# Side-chain swaps in a minibinder against ribosomal protein uL23

A helical methionine, set between a leucine and a phenylalanine, marked the binding site on the target, large ribosomal subunit protein uL23. Variants of an 86-residue minibinder were each compared with the working design, the best one up to that point. All structures and binding effects were predicted by computer, not measured.

Target sequence: MSAPQKFDEGRLAKVLVAPIISEKATSVAEKHNQVLFKVLRDATKPEIKAAVELMFKVEVASVTTTVQKGKVKRFGRTIGRRDHVKKAYVALKPGQELNFSGEAA

Starting design: PPHHVSDIFLEALANMFERAFREYGLEDYRDLYYRLQREAVRKGKGYEFAKLAFRGVTKMFQQPSAEEAEREFERFAREVRRVLNQ

Folding the sequences together gives this model.
């Protein structure tokens, strides 16, 4: 009997920090059937995959991550300057797409 | 079924909004967000709420100023109220 990986539900809910919408992100998504998220710096690829699959009810083919020097968030109290941003490029299996927003057309 | 939304997704949306509130200095809106979420779930409209919330928080993060982000949140809140009042 094998013990599958156990992901804490509270952890998975925090792994995806924000969706990324930009001209660069749109181009990548069109070329590779990918969606992009800002994720926690310590998030692992298995955690990111599990979070996306649970959140969007899709099958993930692969996850690629990069760490980018972060930028300052302005307005309000800035406590501890933000410096690193981890991005996840989440490739969906063929025929899968984000069905939550209703903008799949 | 399309009427269900996972608790994990609702929690992830809430975490995204909490981050947006902190980054824009809009923490006063936190209570309103959770009240709308809870009311939507109780009325069986959690899926509709989640769709609006994902779009709303995405738009908030695109804004260059707190004032513009606040307007996007207020638009989101109005759309939720319309759904809840129908």
């Amino acid at each position: 009997m094998s013990a599958p990986q156990k992901f804490d539900e509270g952890r998975l809910a925090k792994v995806l920090v924000a969706p990324i919408i930009s001209e660069k992100a749109t181009s990548v998504a069109e070329k590779h059937n990918q969606v992009l998220f800002k994720v926690l710096r310590d998030a692992t690829k298995p955690e990111i995959k599990a979070a996306v699959e649970l959140m969007f009810k899709v099958e993930v083919a692969s996850v690629t991550t990069t760490v980018q020097k972060g930028k300052v968030k302005r307005f309000g109290r800035t406590i501890g300057r933000r410096d690193h941003v981890k991005k996840a490029y989440v490739a969906l299996k063929p025929g899968q797409e984000l069905n939550f927003s209703g903008e799949a057309a | 079924p399309p009427h269900h939304v996972s608790d994990i997704f609702l929690e992830a949306l809430a975490n995204m909004f909490e981050r947006a509130f902190r980054e824009y200095g809009l923490e006063d809106y936190r209570d309103l967000y959770y009240r709308l979420q809870r009311e939507a779930v109780r009325k069986g409209k959690g899926y509709e709420f989640a769709k609006l919330a994902f779009r709303g928080v995405t738009k908030m993060f695109q804004q260059p100023s707190a004032e513009e982000a606040e307007r996007e949140f207020e638009r989101f809140a109005r759309e939720v109220r319309r759904v809840l009042n129908q």

In the starting model, binder helix 1 lay along target A13, L54 and M55, while helix 3 covered target P19, F56 and F100. Swaps always refer to the binder.

## I8F+F9K

The swaps I8F+F9K greatly enhanced predicted binding. On helix 1, F8 kept the isoleucine's contacts with target E9, A13 and L54 and added L12 and M55, suggesting that the ring filled this largely nonpolar patch better. K9 gave up the old ring's packing against target F56 and F100, stayed on M55 and hydrogen-bonded to the G102 backbone. The binder also shifted, bringing its L13 and M16 onto target M55. Both swaps were carried forward in the working design.

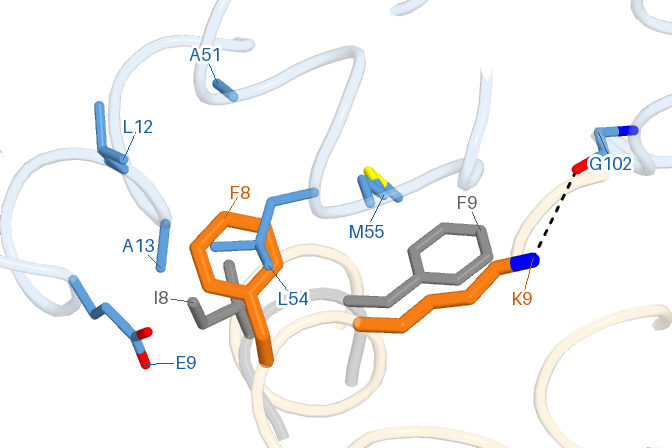
I8F+F9K beside target L12, L54, M55 and G102, with old side chains gray, new ones orange and target residues blue. These views use one predicted model apiece and draw its polar contacts as dashes; some don't hold up in repeat predictions, and the text doesn't count them.

## N15E+P64E

This variant appeared in the model to bind far less strongly than the working design. On helix 1, N15 had hydrogen-bonded to the backbone of target A13, whereas E15 rested against target K14, and the pose moved. Loop position 64 lost only a faint contact with target R74. Glutamate cannot donate a hydrogen bond as asparagine does, a plausible but unisolated cause.

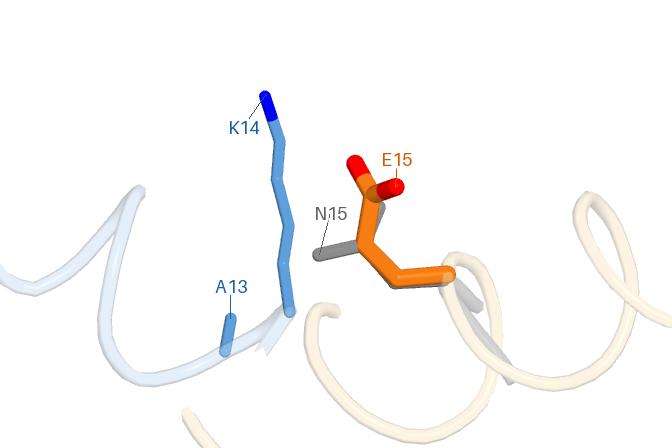
N15E beside target A13 and K14.

## F8L+Q62H

Introducing F8L+Q62H sharply lowered predicted binding. L8 retained target L12, A13 and L54 but no longer reached E9 or M55. On helix 3, H62 preserved the glutamine's hydrogen bond to the target I21 backbone, so the smaller side chain at position 8 was the likelier cause.

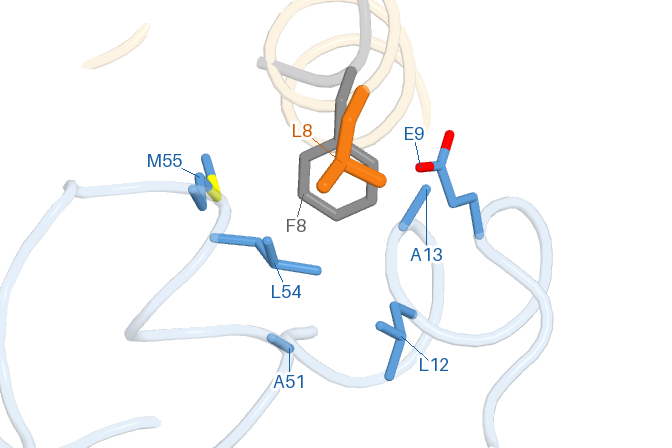
F8L among target E9, L12, A13, L54 and M55.

## F8V+M16L

Under F8V+M16L, the computed interface became much weaker. The swaps removed the F8 ring and a helix 1 methionine that had lain against target L16 and M55. The variant could not be placed reliably, leaving its contacts unknown.

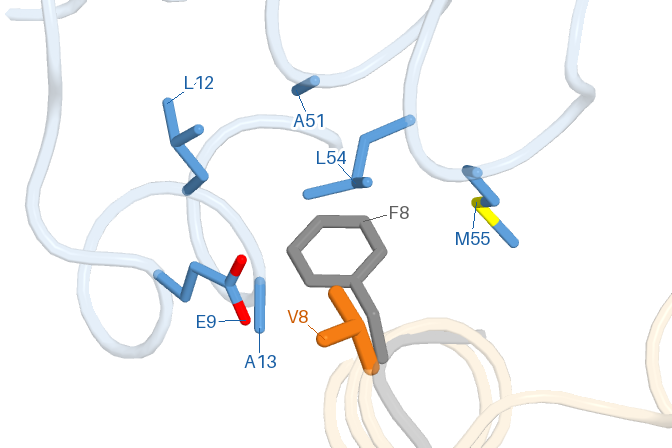
F8V laid onto the earlier design's pose, near target L12, L54 and M55.

## E11R

Grafting E11R onto the working design left its predicted grip about the same. E11 on helix 1 had rested on target A13, while arginine only grazed E9, G10 and A13. Charge seemed to matter little here.

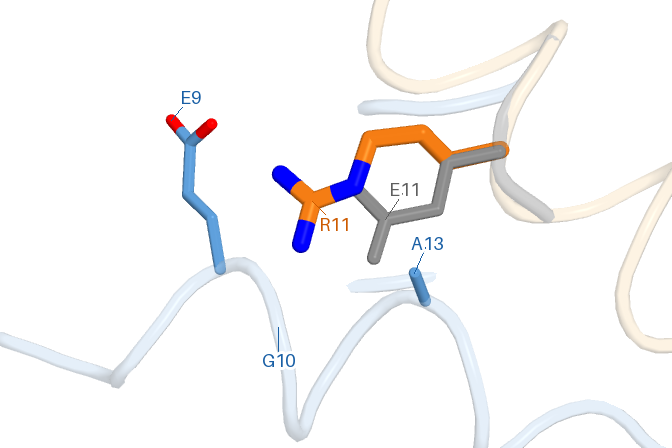
E11R near target E9, G10 and A13.

## E11L

The swap E11L had no net effect on computed binding. Leucine met target A13 as glutamate had, so this position accepted acidic, basic and nonpolar side chains alike.

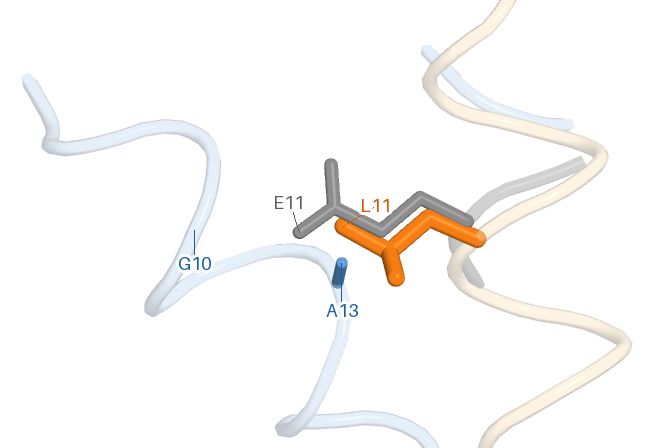
E11L near target G10 and A13.

## K9N

The K9N variant was predicted to bind much more weakly than the working design. Asparagine hydrogen-bonded to the backbone of target M55 and touched F100, but the lysine's bond to G102 disappeared. Binder F54 and R55 also lost target G102 and F100, respectively. Lysine's length probably let it reach a backbone partner that asparagine could not.

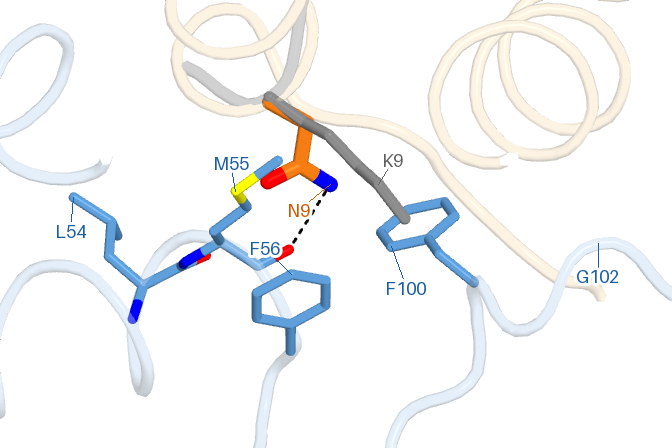
K9N among target M55, F100 and G102.

## S65D

Introducing S65D left predicted binding intact. Serine and aspartate alike only skimmed target R74 from a binder loop, and the added charge formed no salt bridge.

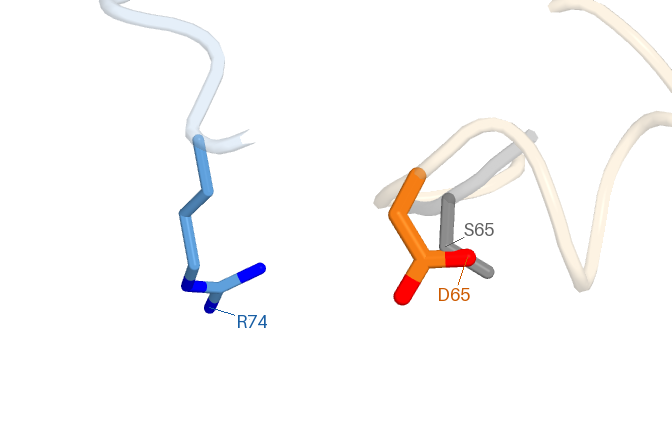
S65D near target R74.

## F8I+Y24A

With F8I+Y24A, the modelled interface weakened greatly. I8 held target E9 and L54 but lost L12, A13 and M55, and helix 3 lost contacts around target F100. A24 on helix 1 gave up the tyrosine's light touch on target R74, F75 and G76. Poorer packing at position 8 was a likely cause, although Y24A may have contributed.

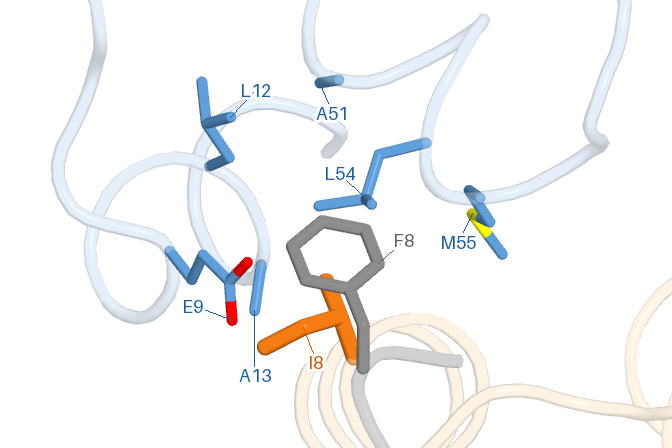
F8I among target E9, L12, A13, L54 and M55.

## R19I+E23N

Adding R19I+E23N to helix 1 left the predicted grip essentially unchanged. Isoleucine lay against target V17 as arginine had, suggesting that a hydrocarbon surface sufficed. N23 lost the glutamate's salt bridge to target K73, at no evident net cost.

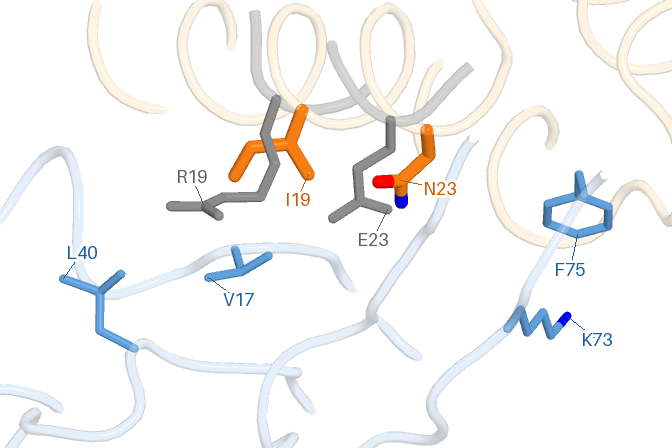
R19I+E23N near target V17 and K73.

## Y47R+F54I

The helix 3 swaps Y47R+F54I produced no net change in predicted binding. Position 47 lost a marginal contact with target E103. F54 had spanned target P19, F56, F100, S101 and G102, of which isoleucine kept only F100, while binder M16 gained target V17. The contacts did not explain why so much lost packing was tolerated.

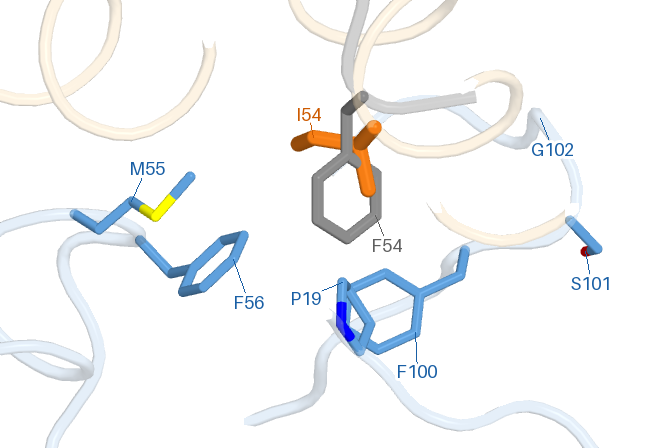
F54I among target P19, F56, F100, S101 and G102.

## K51R+R75E

This variant was expected to bind about as strongly as the working design. On helix 3, arginine preserved the lysine's positive charge and its salt bridge to target E103. Position 75 on helix 4 had no lasting target contact in either form.

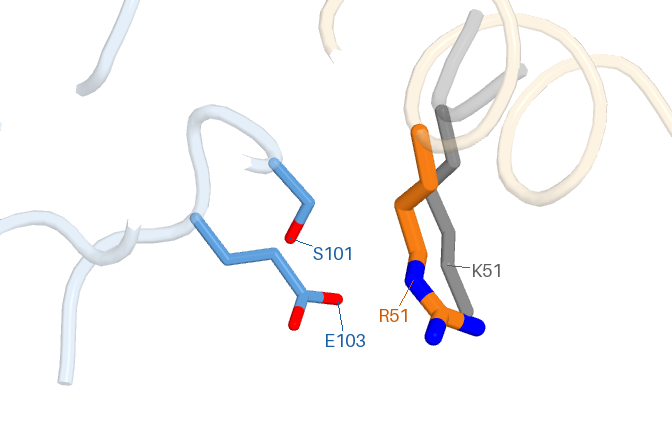
K51R beside target S101 and E103.

## L13F+Y24L

Introducing L13F+Y24L into helix 1 lowered predicted binding. F13 met target M55 as leucine had, while L24 lost the tyrosine's glancing contacts around target F75. Binder F54 and R55 slipped off target G102 and F100. Either added bulk at position 13 or the missing tyrosine could have been responsible.

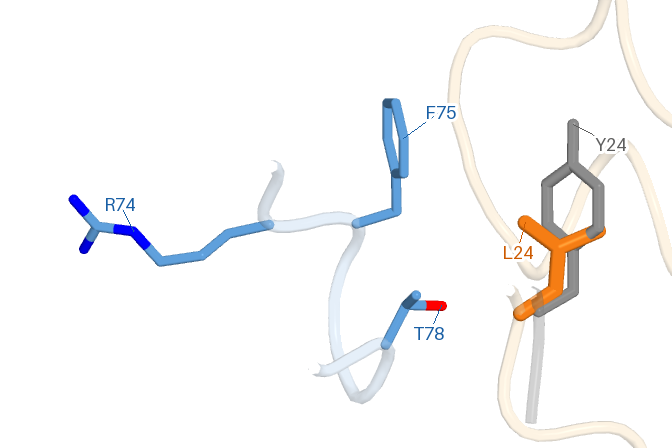
Y24L near target R74, F75 and T78.

## F8V+P64Q

Under F8V+P64Q, the predicted interface became far weaker. Valine reached target E9 and L54 but not L12, A13 or M55. Loop residue Q64 remained peripheral, brushing target K73 and R74, which pointed to the short valine as the likelier cause.

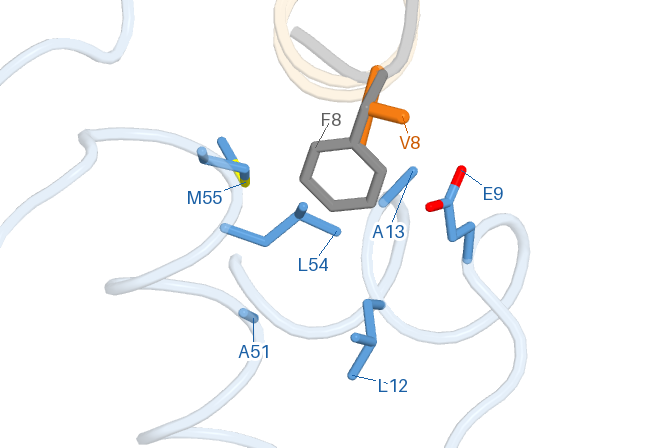
F8V among target E9, L12, A13, L54 and M55.

## F8I+R19L

Grafting F8I+R19L onto the working design greatly loosened its computed grip. No dependable pose emerged, so it was unclear whether L19 kept the arginine's contact with target V17. The outcome matched those of the other variants that replaced F8.

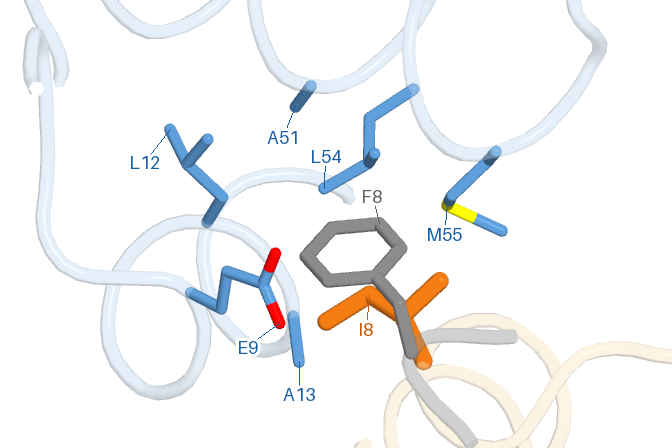
F8I with target E9, L12, A13, L54 and M55.

## L13I+P64Q

The swaps L13I+P64Q had no net effect on modelled binding. Isoleucine maintained the leucine's packing against target M55, and Q64 grazed target K73 instead of R74, although binder Q62 lost its bond to target I21. Tolerance of P64Q here strengthened the case against F8V in the earlier pair.

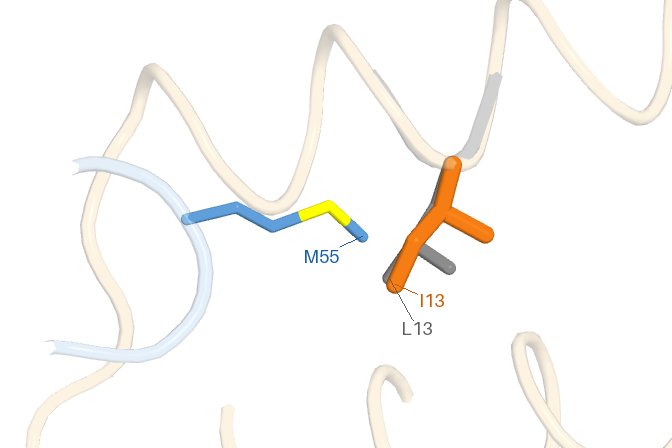
L13I beside target M55.

## F54Y

The F54Y variant was predicted to bind more strongly than the working design. Tyrosine on helix 3 covered the same target residues as phenylalanine (P19, F56, F100, S101 and G102), and neighbouring binder R55 gained target S101. The hydroxyl may have suited the polar edge of this patch, but no hydrogen bond from it was seen. F54Y joined I8F+F9K in the working design.

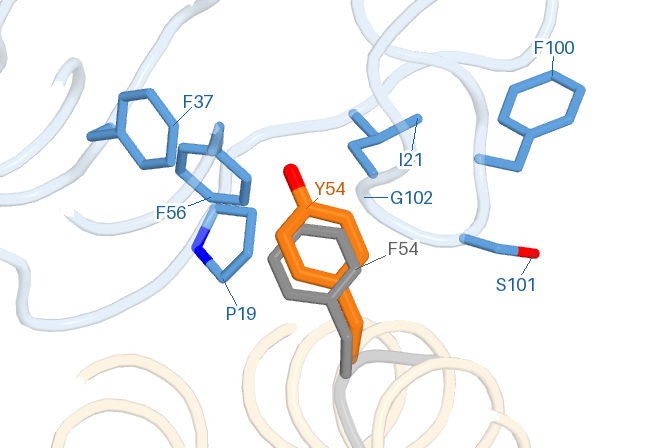
F54Y among target P19, F56, F100, S101 and G102.

## L26S+Q62M

Introducing L26S+Q62M preserved predicted binding. Position 26 on helix 2 had no persistent target contact before or after. M62 merely brushed target I21 and lacked the glutamine's hydrogen bond to its backbone, again suggesting that this bond was dispensable.

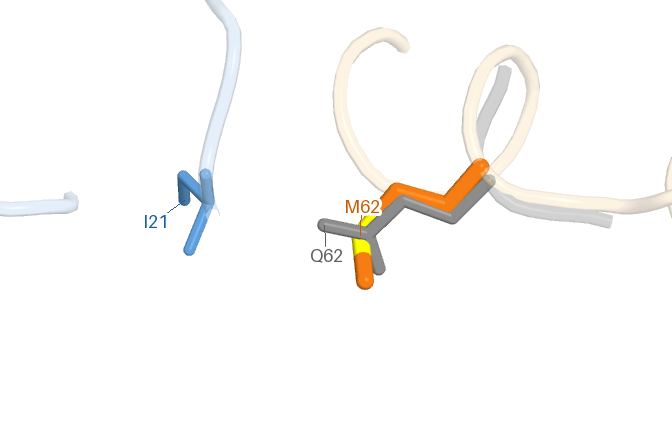
Q62M beside target I21.

## D7E

With D7E, the computed interface became neither stronger nor weaker. The swap kept the negative charge at this helix 1 position, and neither side chain steadily engaged the target.

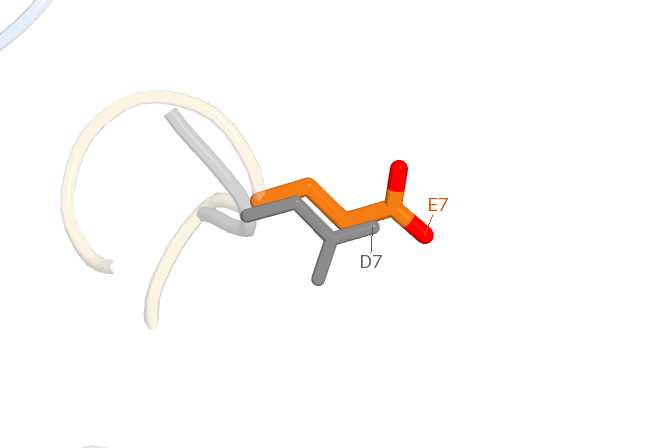
D7E, with no target residue close enough to be drawn.

## The design carrying I8F+F9K+F54Y

The best design overall carried I8F+F9K+F54Y. It ranked far above the start, and its interface was predicted with confidence.

Final design: PPHHVSDFKLEALANMFERAFREYGLEDYRDLYYRLQREAVRKGKGYEFAKLAYRGVTKMFQQPSAEEAEREFERFAREVRRVLNQ

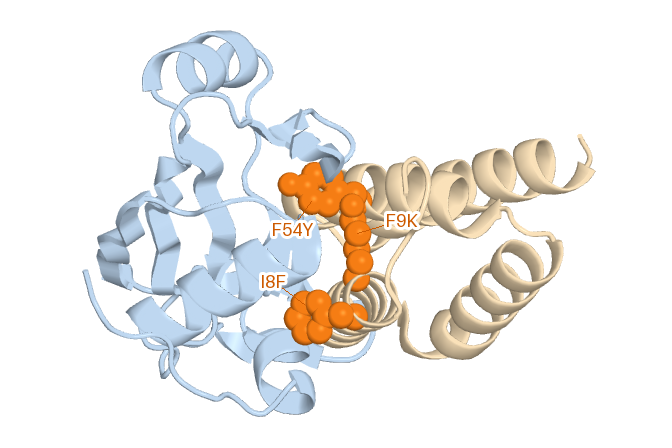
The final complex, with the target pale blue, the binder pale orange and the side chains of I8F+F9K+F54Y as orange spheres.

## What uL23 wanted from a binder

The predictions favored phenylalanine at binder position 8, spread across target E9, L12, A13, L54 and M55. Every variant with leucine, isoleucine or valine in its place fared far worse, although each also carried a second swap. At position 9, lysine reaching the target G102 backbone was strongly preferred to the shorter asparagine. At position 54, tyrosine did best over target P19, F56 and F100, though isoleucine, paired with Y47R, had matched phenylalanine.

Around these positions, binder A12, L13 and M16 supplied nonpolar packing against target M55, and binder N15 bonded to the target A13 backbone. The predictions argued chiefly against shrinking positions 8 and 9. Less certainly, because the swaps were paired, they disfavored glutamate at 15 or 64, a ring at 13 and removal of Y24. Binder positions 7, 11, 19, 23, 26, 47, 51, 62, 65 and 75 each accepted a swap with little predicted change, even where a salt bridge or hydrogen bond was lost.